# Swapping side chains in a minibinder against RsfS

The target is the bacterial ribosomal silencing factor RsfS.

Target sequence: MGPSESPGGKVVIDLDSLEKVRIIASTVRDKKAKDVTVLELKEISIITDYFVVCSGESTTQVRAIVDHIEERLRSQGFRPAGVEGYRNSQWILMDFGDVIVHVFEDETRKFYTIEKLWLDAPRIEI

Starting binder sequence: MSEREEAIELAEEILEVLEEMLKEDDEFIRRLAKLLYRRVEQYKEELEEMEDGEAAKELAEYFREQLEKAKKDLKRLEAAEKKKKQ

Predicted starting complex, target first:
Amino acid sequence: MGPSESPGGKVVIDLDSLEKVRIIASTVRDKKAKDVTVLELKEISIITDYFVVCSGESTTQVRAIVDHIEERLRSQGFRPAGVEGYRNSQWILMDFGDVIVHVFEDETRKFYTIEKLWLDAPRIEI
Amino acid sequence: MSEREEAIELAEEILEVLEEMLKEDDEFIRRLAKLLYRRVEQYKEELEEMEDGEAAKELAEYFREQLEKAKKDLKRLEAAEKKKKQ
């Protein structure tokens, strides 16, 4: 685990990365996200410890998934360091530091580079 | 050399690797590299303001591990570029 992410996030600081992943995966499934995939990058890449990747059938659903993730994690003291792509909602990236969430609109999901770059990364069944 | 100075030097080495990743044509890779670059810069700024001590030691240890991972990521990107050009 890296250095503390936020001085003000007391509850969030103690939560394990995998527990964050579990909450996110449960949250996206509640919103009927498709093709939920978790990649473990912890020992492999500098980028992050985990990717959570999923799809929505429309930009409306993509935005709803992301809003629900933000609400659920905020209630537990987690805040993302950044959210990119929300305006367009064809691909939204949520940066939680040790976990990065990618929510794609179904027709836009082109993540060949992610999966091809980390073919050696374990997929986690959550 | 102090723990703080070592951590700063390691952070600078990581930033050099990330600068190579920022040259990628793939937007996905560039966005991830930019995100990580900003985070490492933030740590470096914090190191420049902190006193030598336990926090600086922890960051130096962290950056040693991260530098090795960054070198592996760059090798993956170089290999992927060769396949795409075939």

Nothing here is measured in a lab: structures and outcomes alike are computed predictions.

1. The starting binder is the first reference, the design against which a swap is judged. Leu35→Met changes a residue in its second helix that rests against the target's Asp95. The swap is predicted to be harmless but no improvement, and it is not kept. Methionine retains Asp95 and also reaches the target's Ile100, so a little extra hydrophobic contact here seems to add nothing.

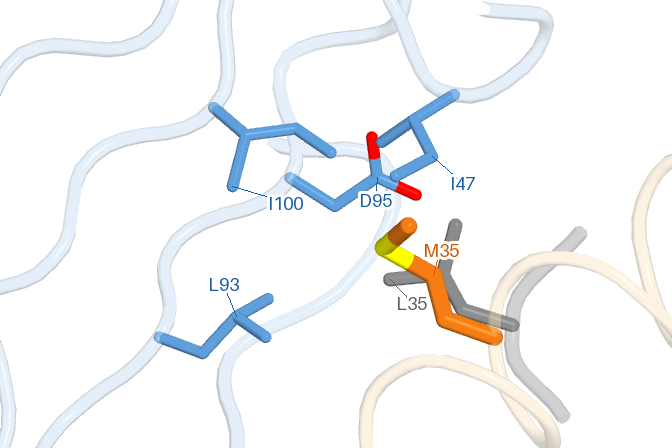
Leu35→Met, with the old side chain in gray, the new one in orange, and target residues Ile47, Leu93, Asp95 and Ile100 in blue. The close-ups each come from a single predicted structure, whose polar contacts are dashed; some don't hold up in repeat predictions, and the text doesn't count them.

2. Arg76→Gly removes a third-helix side chain that forms a salt bridge with the target's Asp120, hydrogen-bonds to its Ile44 backbone and touches its Leu117 and Trp118. The design underperforms in silico and is dropped. The model finds no reliable placement for it. Glycine cannot replace those side-chain interactions, and its flexibility probably weakens the helix too.

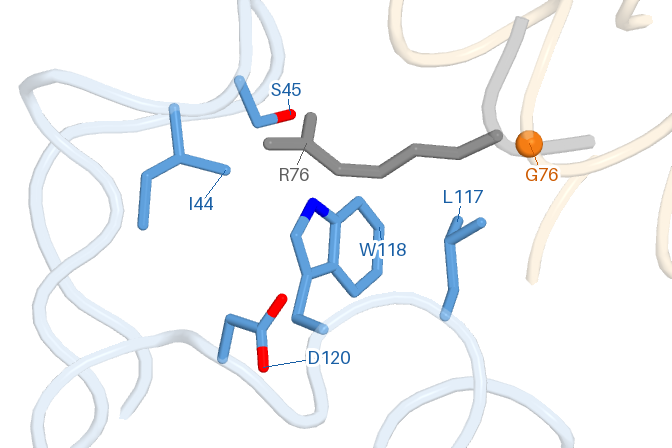
Arg76→Gly beside target residues Ile44, Leu117, Trp118 and Asp120.

3. Asp73→Val + Arg76→Val + Leu77→Val alters the same arginine and two helix neighbors. Asp73 hydrogen-bonds to the target's Ser45 and Ile46 backbone, while Leu77 touches its Leu117. The combination is computed to be unfavorable, so the reference stays. The docking is uncertain. Lost polar bonds and valine's modest helix propensity are plausible causes, but no single swap can be blamed.

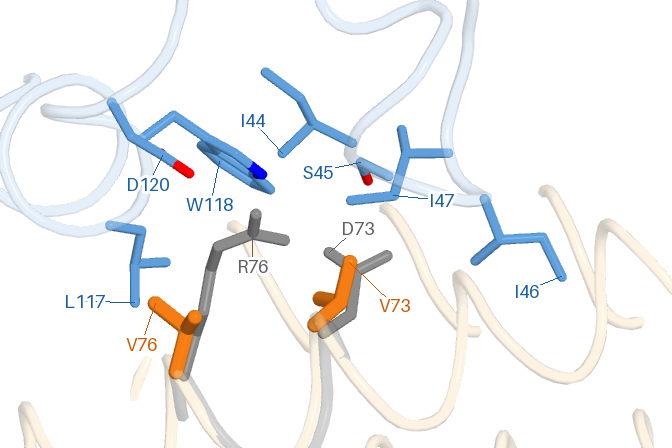
Arg76→Val and Asp73→Val laid onto the earlier pose, near target residues Ser45, Ile46, Leu117 and Asp120.

4. Lys69→Glu reverses a charge in the third helix, where lysine hydrogen-bonds to the target's Lys42 backbone and lies along its Glu43, Ser45 and Ile46. By the model, this design is less likely to bind, and it is set aside. Its contacts cannot be read with confidence, though repulsion from the target's Glu43 is a reasonable guess.

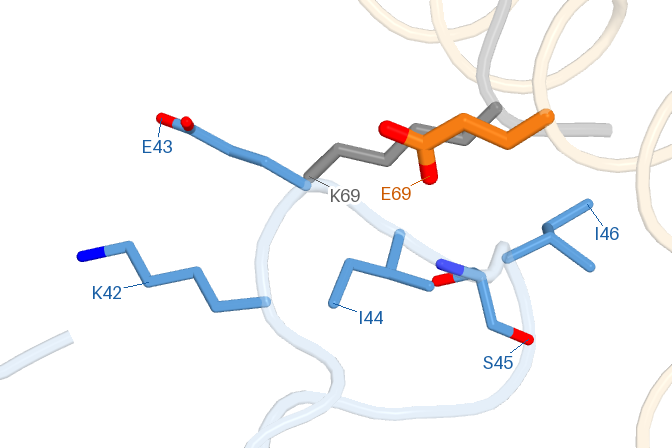
Lys69→Glu alongside the target loop from Lys42 to Ile46.

5. Leu35→Ile puts a beta-branched residue in place of the leucine touching the target's Asp95. Affinity is expected to stay about the same, and leucine remains. Isoleucine meets the target's Leu93 instead. Together with methionine, this suggests that the position accepts several medium-sized hydrophobic shapes.

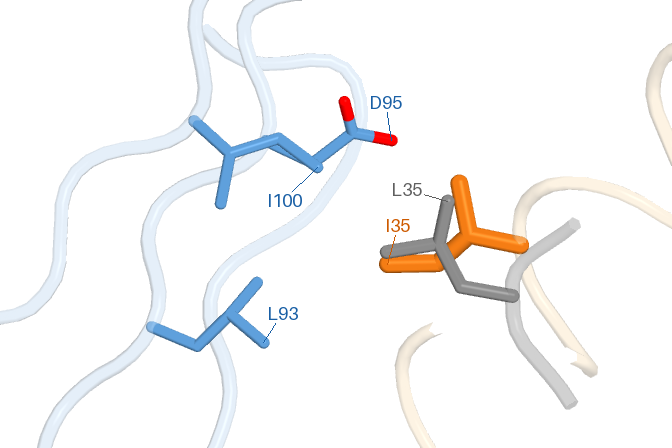
Leu35→Ile near target residues Leu93, Asp95 and Ile100.

6. Leu59→Phe enlarges a third-helix residue that contacts the target's Pro3. The swap is computed to be neutral and is not adopted. The ring lies against the target's Pro7 and Gly8. This terminal stretch, rich in proline and glycine, is probably too mobile to offer a firm hold.

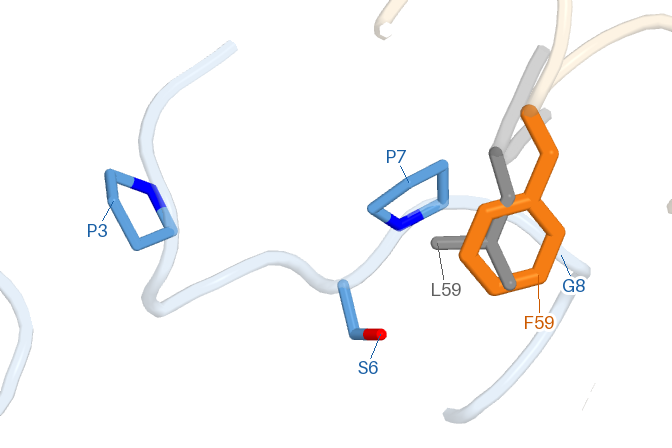
Leu59→Phe with target residues Pro3, Ser6, Pro7 and Gly8.

7. Lys69→Phe replaces the lysine bonded to the target's Lys42 backbone with an aromatic residue. In silico, the design roughly ties with the reference, which stands. Phenylalanine gives up the hydrogen bond but covers the target loop from Glu43 to Ile46. Neither that bond nor the positive charge appears essential, which supports the idea that glutamate's negative charge is the trouble in design 4.

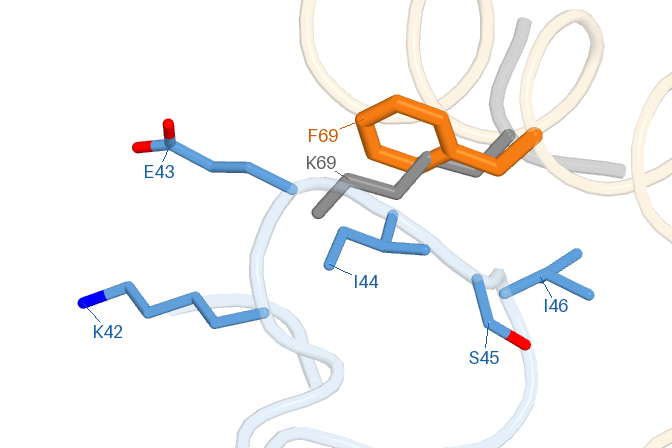
Lys69→Phe beside target residues Lys42 through Ile46.

8. Asp26→Glu lengthens a binder loop residue that hydrogen-bonds to the target's Thr113. The change is predicted to be harmless, with no gain to carry forward. Glutamate loses the bond and only grazes the target's Tyr112, while the binder's Arg39 gains a bond to the target's Gly97 backbone. The original bond may be dispensable, or the new one may compensate.

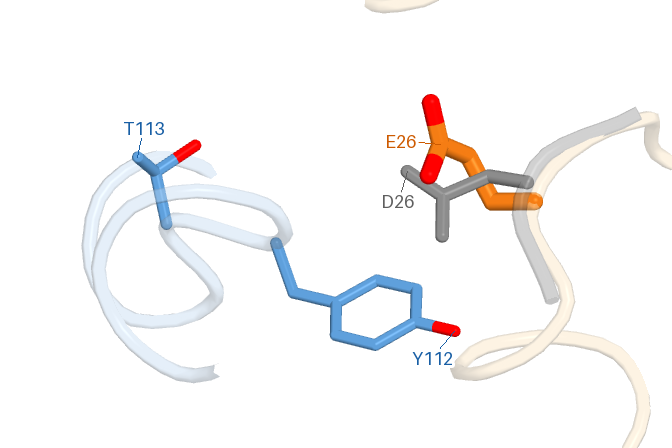
Asp26→Glu near target residues Tyr112 and Thr113.

9. Arg31→Tyr replaces a second-helix residue that forms a salt bridge with the target's Glu84 and leans on its Trp91. This design outperforms the reference in silico by a wide margin and takes its place. Tyrosine contacts the target's Glu84, Leu93 and Asp95, hydrogen-bonding to the last. The binder also shifts, bringing its Arg39, Asp73 and Ala80 against the target's Ile46, Ile47 and Leu117, respectively. A ring with a polar tip likely suits this patch, where a hydrophobic side chain lies among acids.

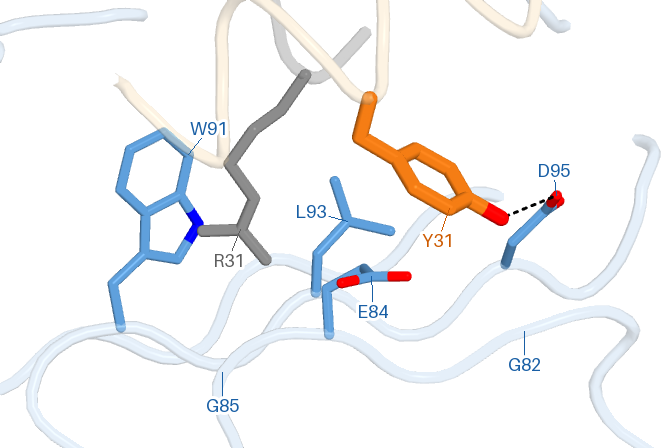
Arg31→Tyr among target residues Glu84, Trp91, Leu93 and Asp95.

10. Asp73→Leu puts a nonpolar side chain where aspartate touches the target's Ile47 and hydrogen-bonds to its Ser45 and Ile46 backbone. The swap is expected to reduce affinity sharply and is rejected. Leucine touches the target's Ile47 and Trp118 but makes neither bond, and the binder's Arg76 loses its backbone bond too. Hydrophobic contact apparently cannot replace this polar network.

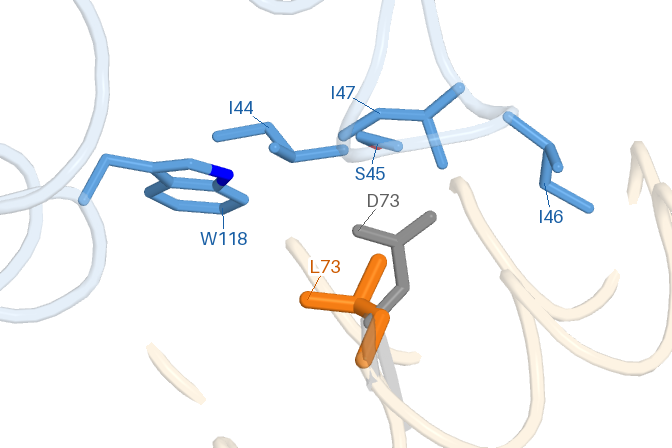
Asp73→Leu with target residues Ser45, Ile46, Ile47 and Trp118.

11. Asp26→Met removes the charge from the binder loop residue, which now rests on the target's Tyr112. The result is computed to be unfavorable, so aspartate stays. Methionine merely brushes the target's Ile114 and Leu117, and the binder moves, losing the contacts its Arg39 and Ala80 gain in design 9 while picking up others. Since glutamate is tolerated in the starting binder, this loop may prefer an acidic or polar residue.

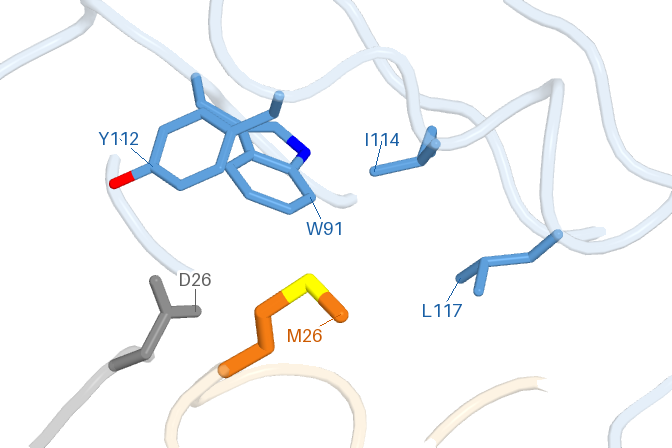
Asp26→Met near target residues Trp91, Tyr112, Ile114 and Leu117.

12. Asp26→Glu + Phe28→Tyr + Asp73→Pro changes three contact points. Asp26 touches the target's Tyr112, Phe28 in the second helix meets its Trp91 and Ile114, and Asp73 bonds to its Ser45 and Ile46. The design is far less likely to bind, by the model, and is discarded. No dependable complex emerges. Proline could both distort the third helix and remove its bonds, though the swaps are not separated here.

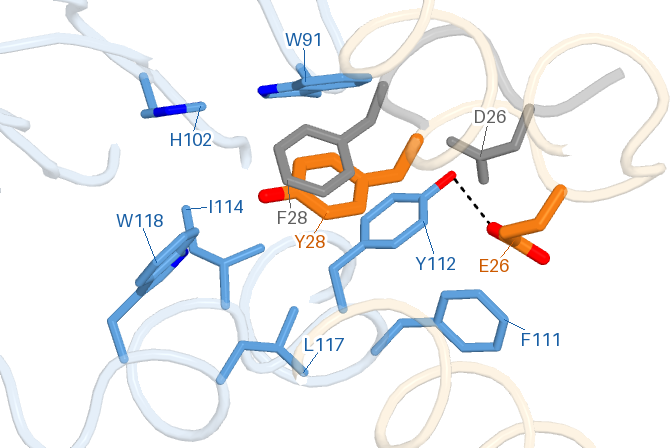
Phe28→Tyr and Asp26→Glu with target residues Trp91, His102, Tyr112 and Ile114.

13. Leu32→Met + Ala55→Phe + Gln66→Glu spans the second and third helices. Leu32 skims the target's Ile47, Leu93, Ile100 and Trp118, Gln66 skims its Ile46, and Ala55 has no lasting contact. The set is predicted to be helpful, and all three swaps enter the reference. Met32 reaches the target's His102, Glu66 settles on its Ile46, and Phe55 still has no steady partner. The binder's Arg39 and Lys83 gain bonds to the target backbone at Ile47 and Phe111, respectively. A closer fit may explain the gain, but the credit belongs to the group.

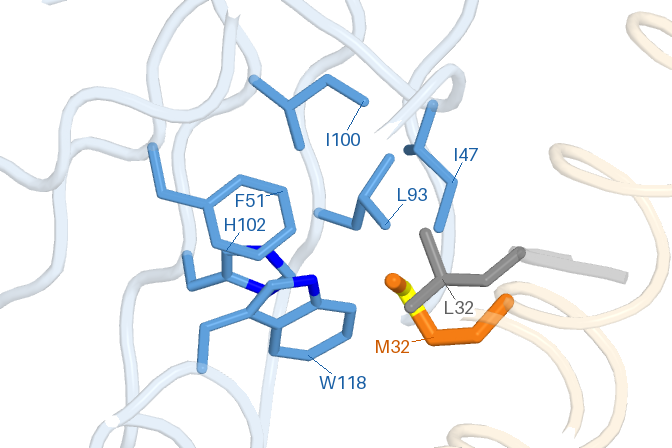
Leu32→Met among target residues Ile47, Leu93, Ile100, His102 and Trp118.

14. Asp73→Glu adds one carbon to an aspartate that now hydrogen-bonds to the target's Trp118 as well as its Ser45 and Ile46 backbone. This swap is computed to be strongly unfavorable and is not kept. Glutamate holds no steady contact, and the binder shifts. Charge alone seems insufficient, as the longer side chain probably overshoots its partners.

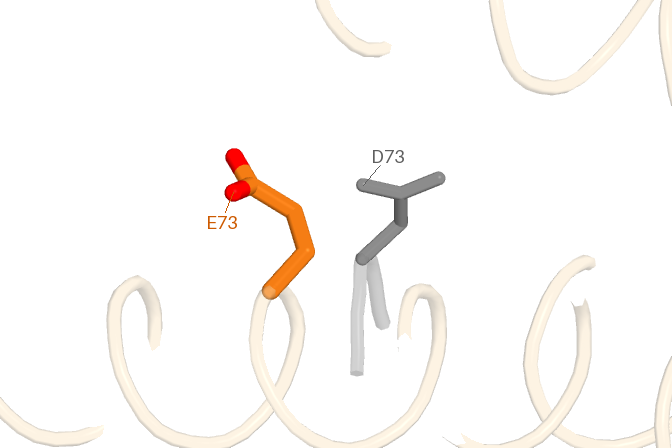
Asp73→Glu, with the old binder laid onto the new pose.

15. In Tyr31→Pro + Gln42→Arg + Leu77→Ile, the tyrosine currently lies on the target's Glu84 and Trp91, Gln42 in the second helix has no stable contact, and Leu77 grazes the target's Trp118. The design underperforms in silico, leaving the reference unchanged. Pro31 keeps only Glu84, and neither Arg42 nor Ile77 engages the target steadily. Losing the ring is a plausible cause, although this design does not isolate it.

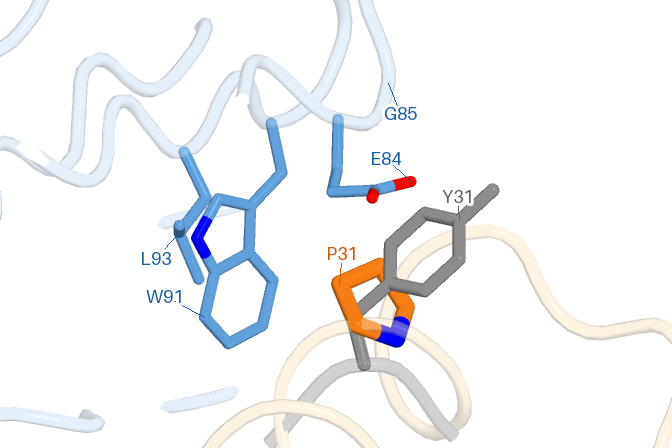
Tyr31→Pro beside target residues Glu84, Gly85, Trp91 and Leu93.

16. Arg39→Phe replaces a second-helix arginine that lies across the target's Ile46 and Ile47 and bonds to the latter's backbone. Affinity is expected to fall steeply, so arginine is retained. The model cannot place this design reliably. A rigid ring with no hydrogen-bond donor probably cannot imitate arginine's flexible stem and polar tip.

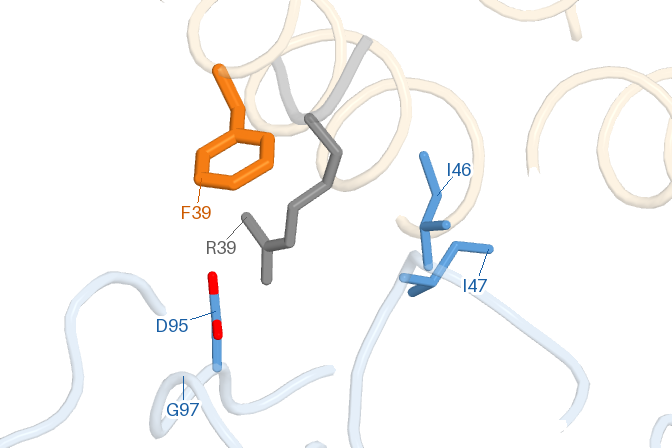
Arg39→Phe laid onto the earlier pose, with target residues Ile46, Ile47, Asp95 and Gly97.

17. Asp73→Asn keeps the size but removes the charge of the residue bonded to the target's Ser45, Ile46 and Trp118. The swap is predicted to be very harmful, and aspartate stays. Asparagine finds no lasting partner, and the binder moves. Read alongside leucine and glutamate, this suggests that the site needs both a carboxylate and a short reach.

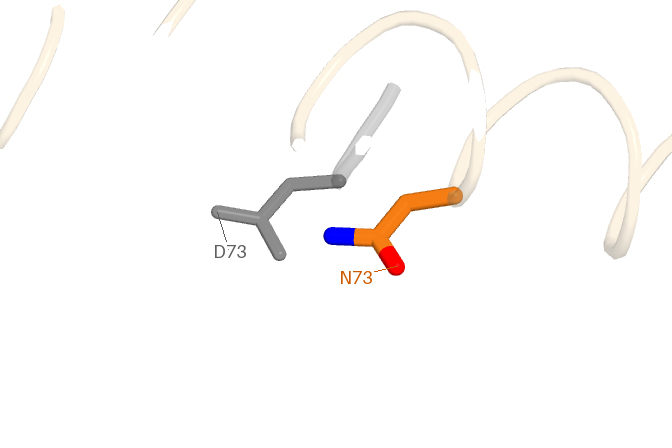
Asp73→Asn, with the old binder superimposed on the new pose.

18. Phe28→Ile trims a second-helix side chain that contacts the target's Trp91, Tyr112, Ile114 and Leu117. The swap is expected to enhance affinity, and the design becomes the reference. In a shifted pose, isoleucine sits on the target's strand residues Glu84, Trp91, Ile92 and Leu93, while the binder's Tyr31 gains the target's Gly82 and Leu93. The smaller residue may let the helix fit the strands better, apparently outweighing the approach of the binder's Glu27 to the like-charged Glu84.

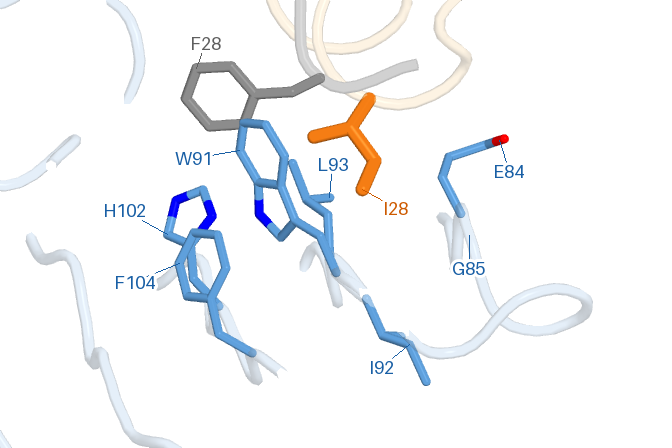
Phe28→Ile among target residues Glu84, Trp91, Ile92 and Leu93.

19. Tyr31→Pro, now on its own, replaces a ring that touches the target's Gly82, Glu84 and Leu93 and hydrogen-bonds to its Asp95. By the model, the design is much less likely to bind, and tyrosine is kept. Proline contacts the target's Glu84, Trp91 and Leu93 in a different docking arrangement. The lost ring, the missing hydroxyl and strain on the helix may all contribute.

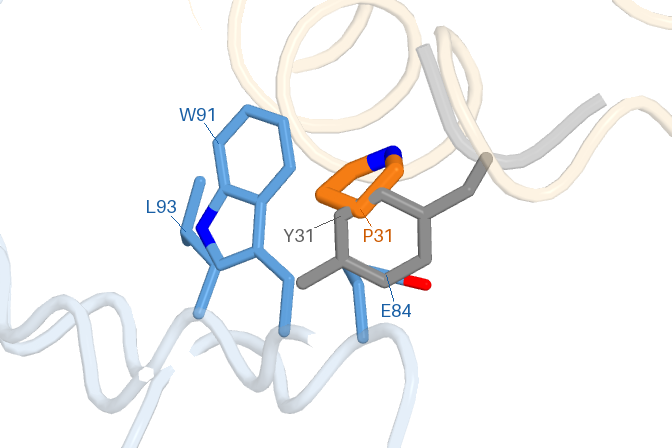
Tyr31→Pro, with the old binder laid onto the new pose near target residues Glu84, Trp91 and Leu93.

The best design is number 18, which is predicted to be far more likely to bind than the start and has a confidently modelled interface. It carries Phe28→Ile + Arg31→Tyr + Leu32→Met + Ala55→Phe + Gln66→Glu.

Final binder sequence: MSEREEAIELAEEILEVLEEMLKEDDEIIRYMAKLLYRRVEQYKEELEEMEDGEFAKELAEYFREELEKAKKDLKRLEAAEKKKKQ

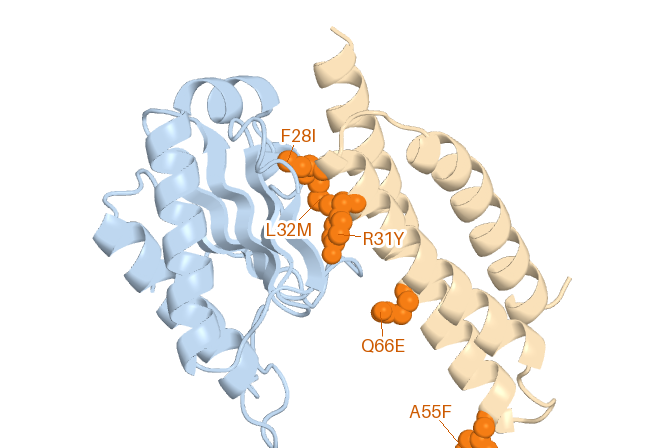
The final complex, with the target in pale blue, the binder in pale orange and the side chains that differ from the start as orange spheres.

The predictions favor a binder that covers the RsfS strands around Trp91 and Leu93 while gripping the target loop around Ile46. Against the strands, they favor a compact hydrophobic isoleucine at binder position 28 and tyrosine at 31, whose hydroxyl can reach the target's Asp95. Methionine at 32 fits alongside, though its separate value is untested. Against the loop, they favor precisely placed polar groups: aspartate at binder position 73, and arginines at 39 and 76 that bond to the target backbone, the latter also pairing with the target's Asp120.

The predictions argue against changing the length or charge of the binder's Asp73, replacing Arg39 with phenylalanine, or stripping the side chain from Arg76. They also disfavor glutamate at binder position 69, methionine at 26 and proline in the contacting helices. The hydrophobic swaps tried at binder positions 35, 59 and 69 are tolerated but bring no computed gain.